User: What chemical problem does this site on a Chloroflexota acyl carrier protein pose for a nanobody?

Model: Its helices and loops mix nonpolar side chains with small polar and acidic ones. A binder has to cover the greasy parts without stranding polar groups away from water. Every structure and binding verdict here comes from computation, not measurement.

User: These are the sequences, numbered sequentially along each chain rather than by an antibody scheme.

Target: MAIYSTPAEVSSEIEALVKEHVSMDVDLSPDTLLEDDLSVDSLERVELGVKLEKKFGISLPDDKIRQSATVGDLIQLVLDAQNASNVH

Starting nanobody: QVQLQESGGGLVQAGGSLRLSCAASGSTSGIFYMGWYRQAPGKEREQVAGILDFGATYYADSVKGRFTISRDNDTVYLQMNSLKPEDTAVYYCAANVKRTSSWADYDEYWGQGTQVTVSS

Here is the predicted structure of the unmutated complex.
Amino acid sequence: MAIYSTPAEVSSEIEALVKEHVSMDVDLSPDTLLEDDLSVDSLERVELGVKLEKKFGISLPDDKIRQSATVGDLIQLVLDAQNASNVH
Amino acid sequence: QVQLQESGGGLVQAGGSLRLSCAASGSTSGIFYMGWYRQAPGKEREQVAGILDFGATYYADSVKGRFTISRDNDTVYLQMNSLKPEDTAVYYCAANVKRTSSWADYDEYWGQGTQVTVSS
Repeated sequence: MAIYSTPAEVSSEIEALVKEHVSMDVDLSPDTLLEDDLSVDSLERVELGVKLEKKFGISLPDDKIRQSATVGDLIQLVLDAQNASNVH
Repeated sequence: QVQLQESGGGLVQAGGSLRLSCAASGSTSGIFYMGWYRQAPGKEREQVAGILDFGATYYADSVKGRFTISRDNDTVYLQMNSLKPEDTAVYYCAANVKRTSSWADYDEYWGQGTQVTVSS
């Protein structure tokens, strides 16, 4: 898997991964709330973070994952981590 | 259905600055991503910077700290500071427009490009 996914690809791949994690076929938006809308609590958010790390080949601090409230927050977090991992 | 018009390119000395603009027109309500790509002669097109409709940004390593992308409605800007000769390229604006509610189902539109030349 390419470590440098485009923002559109990151959005599409997070959409698929989140739908798979929650076993729901629902429309997602950047404002979709992980806990209130999808029943993803803080522990499940950390588990989702591990899946994101593997899929994108990045490192995501647990505190950043726990602070992510929306699907849009996850997309931004992955993009930020890709920028950091590209130091060299 | 979406038209993109770039402007702001030109010739500049190394260390200088340029600001590129890309105005989108037409059926713009479905645009979820706008970004800049560049292609130097004999090289492959590469992604430079981009911005999602909710504000998340991306930058290539080669431009981090020097380039800043921003968006105002359907116009995206690329502020390019501390320009280097290796930044010389044709810069293309692109927009991704959703066809459905899914991010996996989109069309991609391109501008015609604007030349940026950085002399030493």

Each step mutates the parent sequence, the best binder so far. Do F32W, N96I and W103N together weaken or strengthen its grip?

Model: They weaken the predicted grip greatly, leaving no reliable pose. In the parent, binder F32 and N96 touch target A8, while W103 in CDR3 lies against target S11, S12, E15, L28, S29, P30, V71 and I75. Asparagine probably cannot cover that much surface, though the three mutations share the blame.

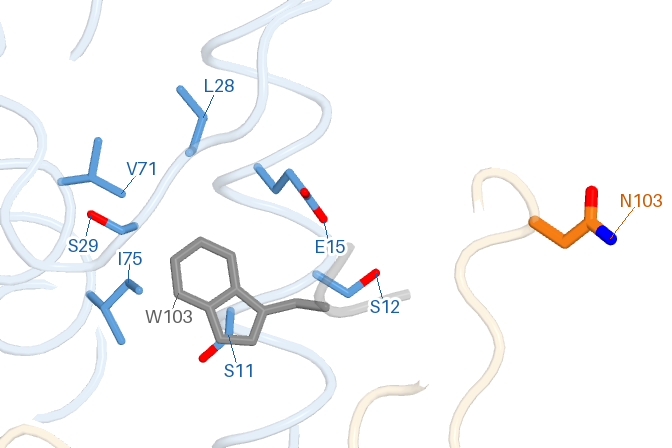
W103N overlaid on the parent pose near target S11, E15, L28 and I75, with the old side chain gray, the new one orange and target residues blue. Each close-up shows one of several predicted models, with close polar atoms joined by dashes; a bond that most other predictions lack is treated as absent in the text.

User: I need a binder at least as good as the parent. Does F32W with L52I and Y58R clear that bar?

Model: No, it is predicted to fall far short, with no trustworthy pose. Binder L52 and Y58, both in CDR2, originally rest against target P7. Changing the branching of one and charging the other may spoil that nonpolar contact, but F32W could also be responsible.

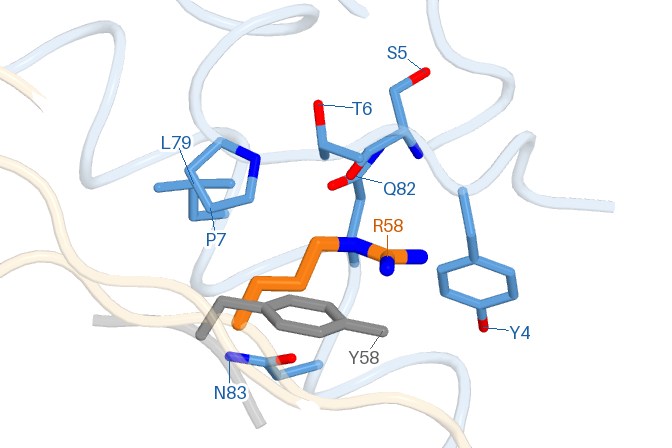
Y58R beside target P7, L79 and N83.

User: Say we engineer in F32W, S101T and W103H. Gain, loss, or no real change?

Model: A large predicted loss, with no dependable placement. The parent's S101 hydrogen-bonds to target D27, which threonine could in principle do too. Histidine offers a smaller, more polar ring than W103. F32W appears in all three variants so far, so its effect remains entangled.

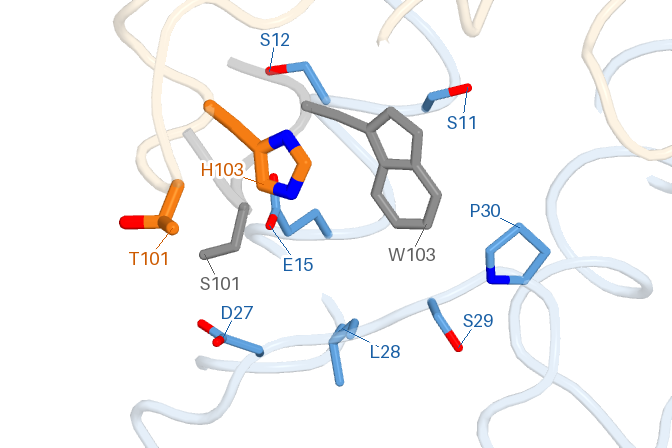
W103H and S101T overlaid on the parent pose near target E15, D27 and P30.

User: Does L52D alone loosen or tighten the hold?

Model: It loosens the modelled hold sharply, and no convincing complex forms. Binder L52 touches target P7, with I75 and L79 nearby. A carboxylate there would likely give up water without finding a compensating charge.

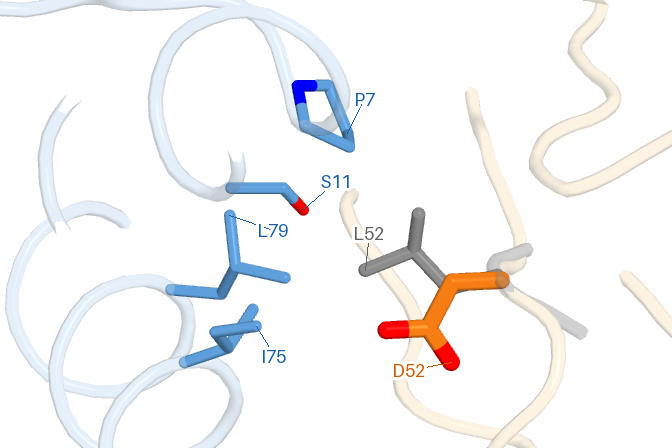
L52D overlaid on the parent pose among target P7, S11, I75 and L79.

User: Is F54S at least as good as the parent?

Model: No, it is predicted to be far worse and cannot be placed reliably. Binder F54 in CDR2 covers target P30, G72 and I75. Glycine's lack of a side chain lets a flat ring approach closely, and serine presumably leaves that patch bare.

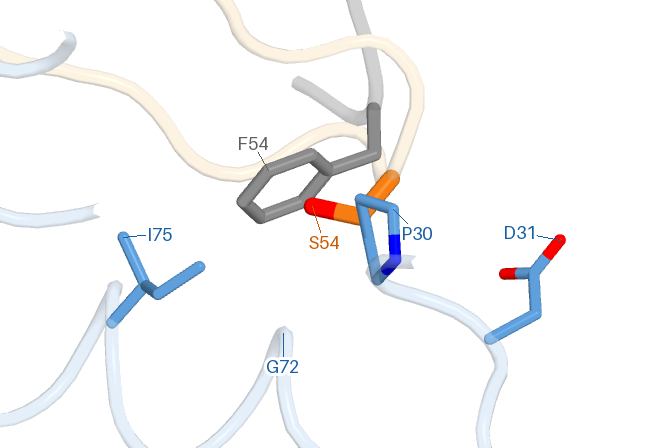
F54S near target P30, G72 and I75.

User: Gain or loss from T57N, Y58W and W103N?

Model: A heavy computed loss, without a credible pose. Binder T57 only grazes target Q76, L79 and N83, and Y58 meets P7. Giving up the broad contact of W103 is the likeliest cause, though it is not isolated.

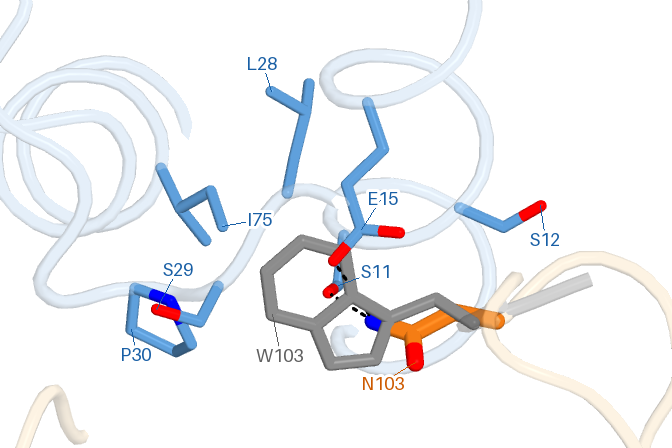
W103N near target S11, E15, P30 and I75.

User: Do Y33H, F54N and S102N weaken or strengthen binding?

Model: They weaken predicted binding severely, leaving the pose uncertain. In the parent, Y33 in CDR1 touches target P7 and S102 hydrogen-bonds to target E15. Both may be disturbed, but F54N echoes F54S by swapping a ring for a small polar group.

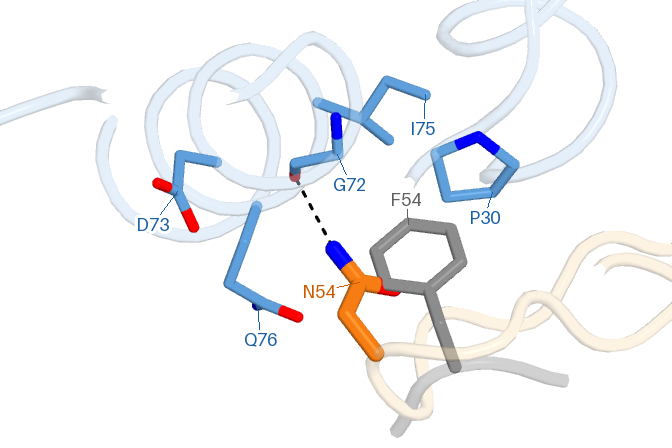
F54N beside target P30, G72 and I75.

User: Does L52F meet the parent's standard?

Model: Yes, and it surpasses it in the prediction. Leucine reaches only target P7, whereas phenylalanine also reaches S11, I75 and L79. The larger ring appears to fill nonpolar space between the target's helices. L52F joins the parent sequence.

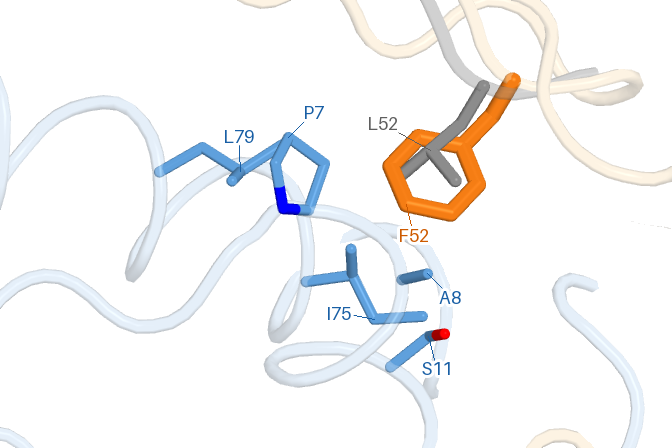
L52F among target P7, S11, I75 and L79.

User: Suppose we add T57F, Y58F and Y59Q. Gain, loss, or neither?

Model: A predicted gain. Binder position 57 keeps its backbone hydrogen bond to target Q76, and F58 touches target P7 and N83 as tyrosine did, so that hydroxyl seems dispensable. Y59 only brushes target N83, while Q59 bonds to it through its own backbone. Binder N96 also regains contact with target A8, and A104 adds a backbone hydrogen bond to target E15. This suggests a subtle reseating that no single mutation can claim. All three carry forward.

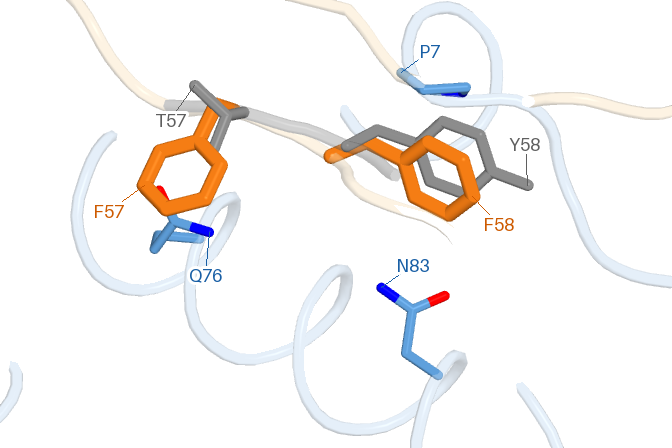
Y58F and T57F with target P7, Q76 and N83.

User: What do Y33P, F54L and N96S do to the grip?

Model: They greatly weaken it in the prediction, and no pose is dependable. The parent's Y33 and N96 touch target P7 and A8. Leucine keeps position 54 greasy but lacks a flat face, and proline may distort CDR1. Either could matter.

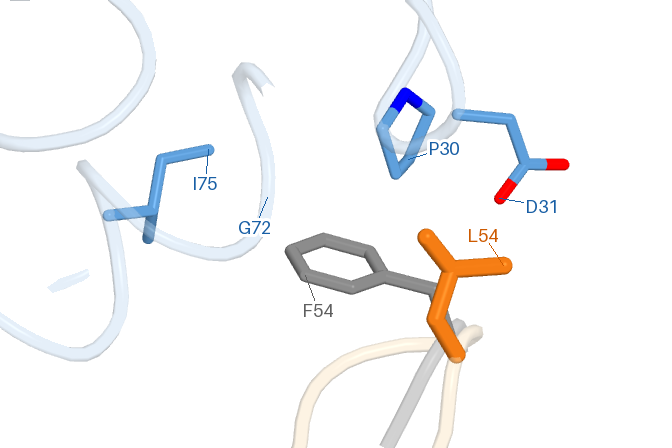
F54L overlaid on the parent pose near target P30, G72 and I75.

User: Does the variant with Y33H, F57T and W103F clear the bar?

Model: No, its computed binding falls far short. Binder H33 still touches target P7, and T57 keeps the backbone bond to target Q76. F103 retains target S11, S12, P30 and E15, backbone bond included, but loses L28, S29, V71 and I75. Binder F52 also slips off target S11, while Q47 picks up P7. A single ring seems too small at 103, although the other mutations may contribute.

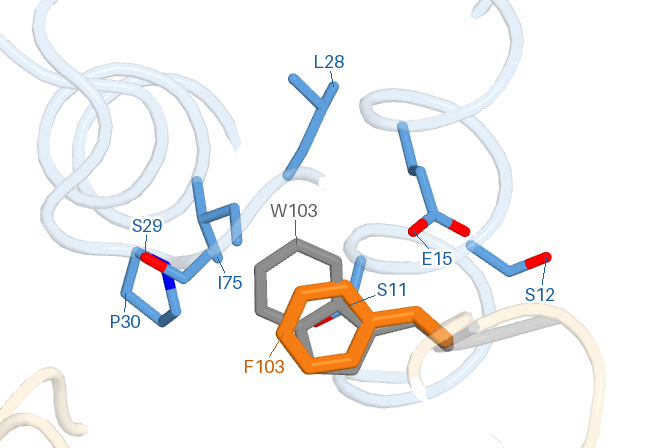
W103F with target S11, E15, L28, P30 and I75.

User: And Y33H, F54Y and Q59Y: gain or loss?

Model: A loss, as modelled. Binder H33 stays on target P7, but Y54 keeps only P30, losing G72 and I75, perhaps because its hydroxyl displaces the ring. Y59 forfeits the backbone bond to target N83. Binder F52 and A56 lose target S11 and Q76, respectively. New links from binder Q47 to the backbone of target S5, and from F58 to target L79, apparently do not compensate.

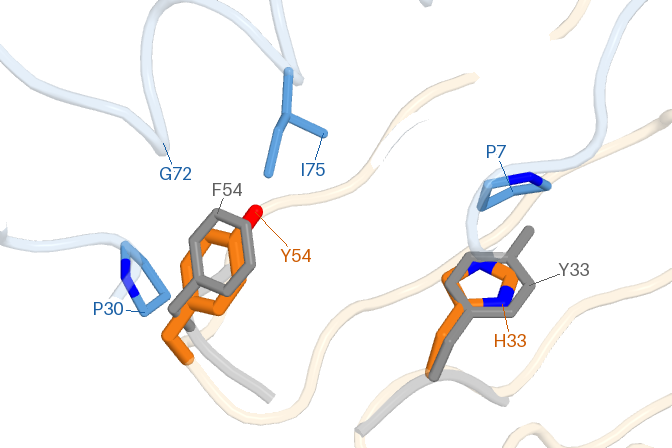
F54Y and Y33H with target P7, P30, G72 and I75.

User: Do A56L, W103E and Y106M strengthen or weaken the hold?

Model: The predicted hold is far weaker, with no reliable arrangement. The parent's A56 sits against target Q76, and Y106 against target A8. Glutamate at 103 would remove the large ring and bring negative charge near target E15, a plausible but unseparated cause.

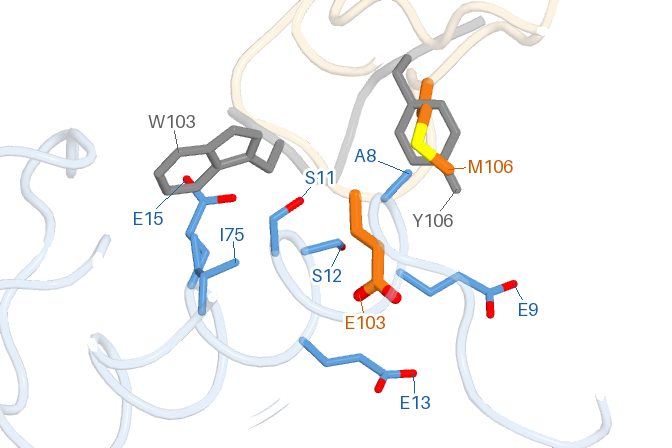
W103E and Y106M overlaid on the parent pose near target A8, S12 and E15.

User: Can F32L with F58L and S101P match the parent?

Model: No, it is expected to bind far less well. Binder L32 leaves target A8 and merely skims S11, while L58 keeps P7 but loses N83. P101 touches target D27 but has no hydroxyl to bond with it, and W103 loses target L28. Binder Q47 gains contact with target P7 and a hydrogen bond to Y4, yet the scattered losses seem to outweigh these.

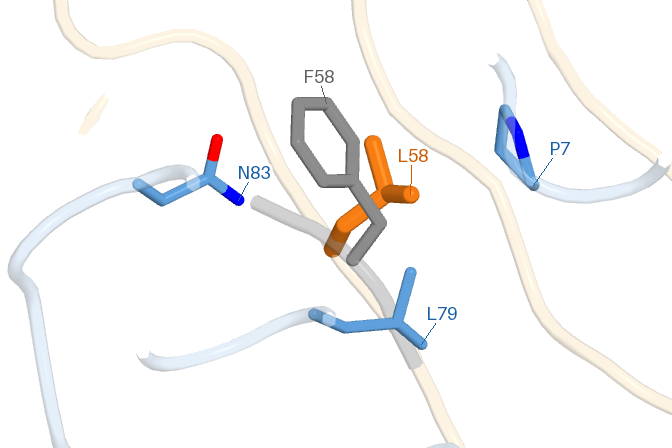
F58L beside target P7, L79 and N83.

User: Say we introduce F54R, S101G and S102T. Which way does binding go?

Model: Steeply down in the prediction, with no settled pose. Arginine brings charge to the nonpolar patch under binder F54, and glycine removes the hydroxyl that bonds to target D27. Threonine might preserve the bond to target E15. Their effects cannot be separated.

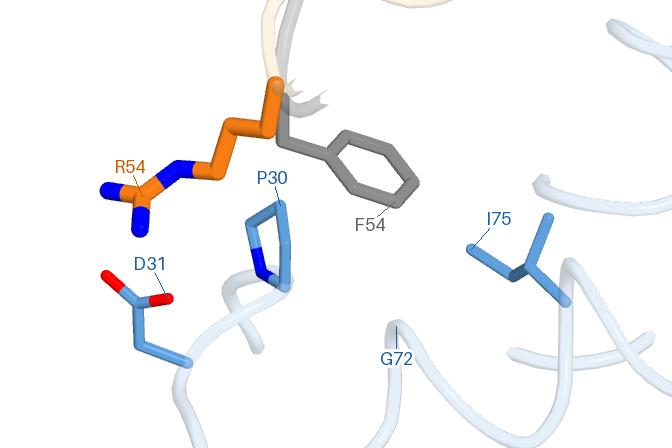
F54R overlaid on the parent pose near target P30, G72 and I75.

User: Is the grip weaker or stronger with F32Y, Y33H and Y106P?

Model: Much weaker, as computed, and the pose is unreliable. All three binder positions originally touch target P7 or A8. Proline could bend CDR3 while the CDR1 changes unsettle the same patch, but the contacts do not single out a cause.

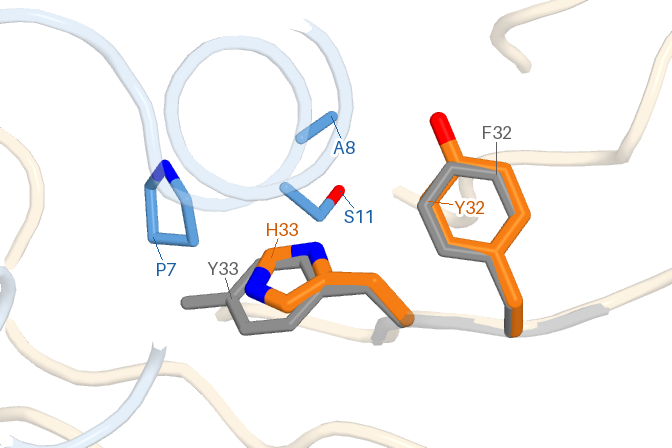
F32Y and Y33H overlaid on the parent pose near target P7, A8 and S11.

User: Does F52Y with K98L and Y106N reach the parent's level?

Model: Yes, and it is predicted to exceed it. Binder Y52 keeps the ring's contacts with target S11, I75 and L79, and now hydrogen-bonds to the backbone of P7, A8 and S11. Position 98 has no lasting target contact before or after. N106 lets go of target A8, as do binder F32 and N96, while Y33 takes it up. Binder Q47 and D61 gain target P7 and N86, respectively. The new hydroxyl is an attractive explanation, but it is not tested alone. All three mutations are kept.

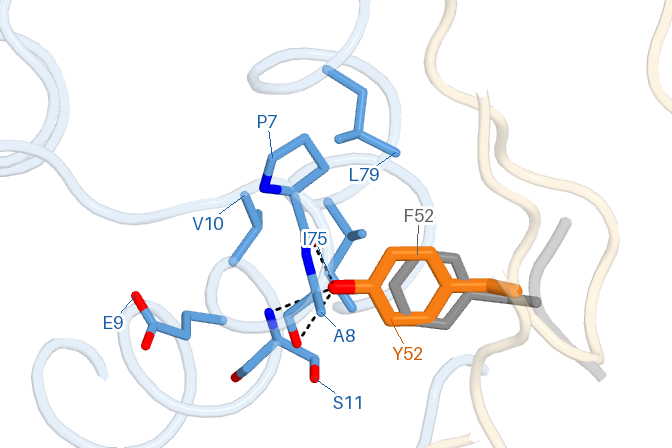
F52Y among target P7, A8, S11, I75 and L79.

User: Which design is best overall?

Model: That one, which differs from the start by L52Y, T57F, Y58F, Y59Q, K98L and Y106N. Its predicted binding is far better than the start's, and its modelled interface is confident.

Final nanobody: QVQLQESGGGLVQAGGSLRLSCAASGSTSGIFYMGWYRQAPGKEREQVAGIYDFGAFFQADSVKGRFTISRDNDTVYLQMNSLKPEDTAVYYCAANVLRTSSWADNDEYWGQGTQVTVSS

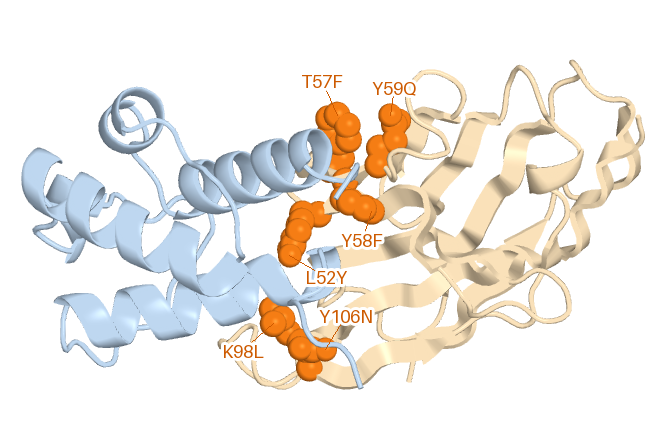
The whole final complex, with the target pale blue, the binder pale orange and side chains differing from the start as orange spheres.

User: So what does this target want from a binder?

Model: The predictions favor three aromatic anchors around target I75. Binder 52 does best with phenylalanine or tyrosine, bridging the target's helices, with tyrosine also bonding to the backbone. Binder 54 favors phenylalanine over target P30 and G72. Binder 103 favors tryptophan, spanning from target S11 to V71, although its replacements all come with other mutations.

Around these, the favored design keeps rings at binder 33 and 58 against target P7, serines at 101 and 102 for target D27 and E15, and backbone hydrogen bonds from 59 to target N83 and from 103 and 104 to target E15.

The clearest things to avoid are aspartate at binder 52 and serine at 54, each very damaging alone in the predictions. With less certainty, avoid shrinking 103, putting charge at the other anchors, or introducing proline into the contacting loops.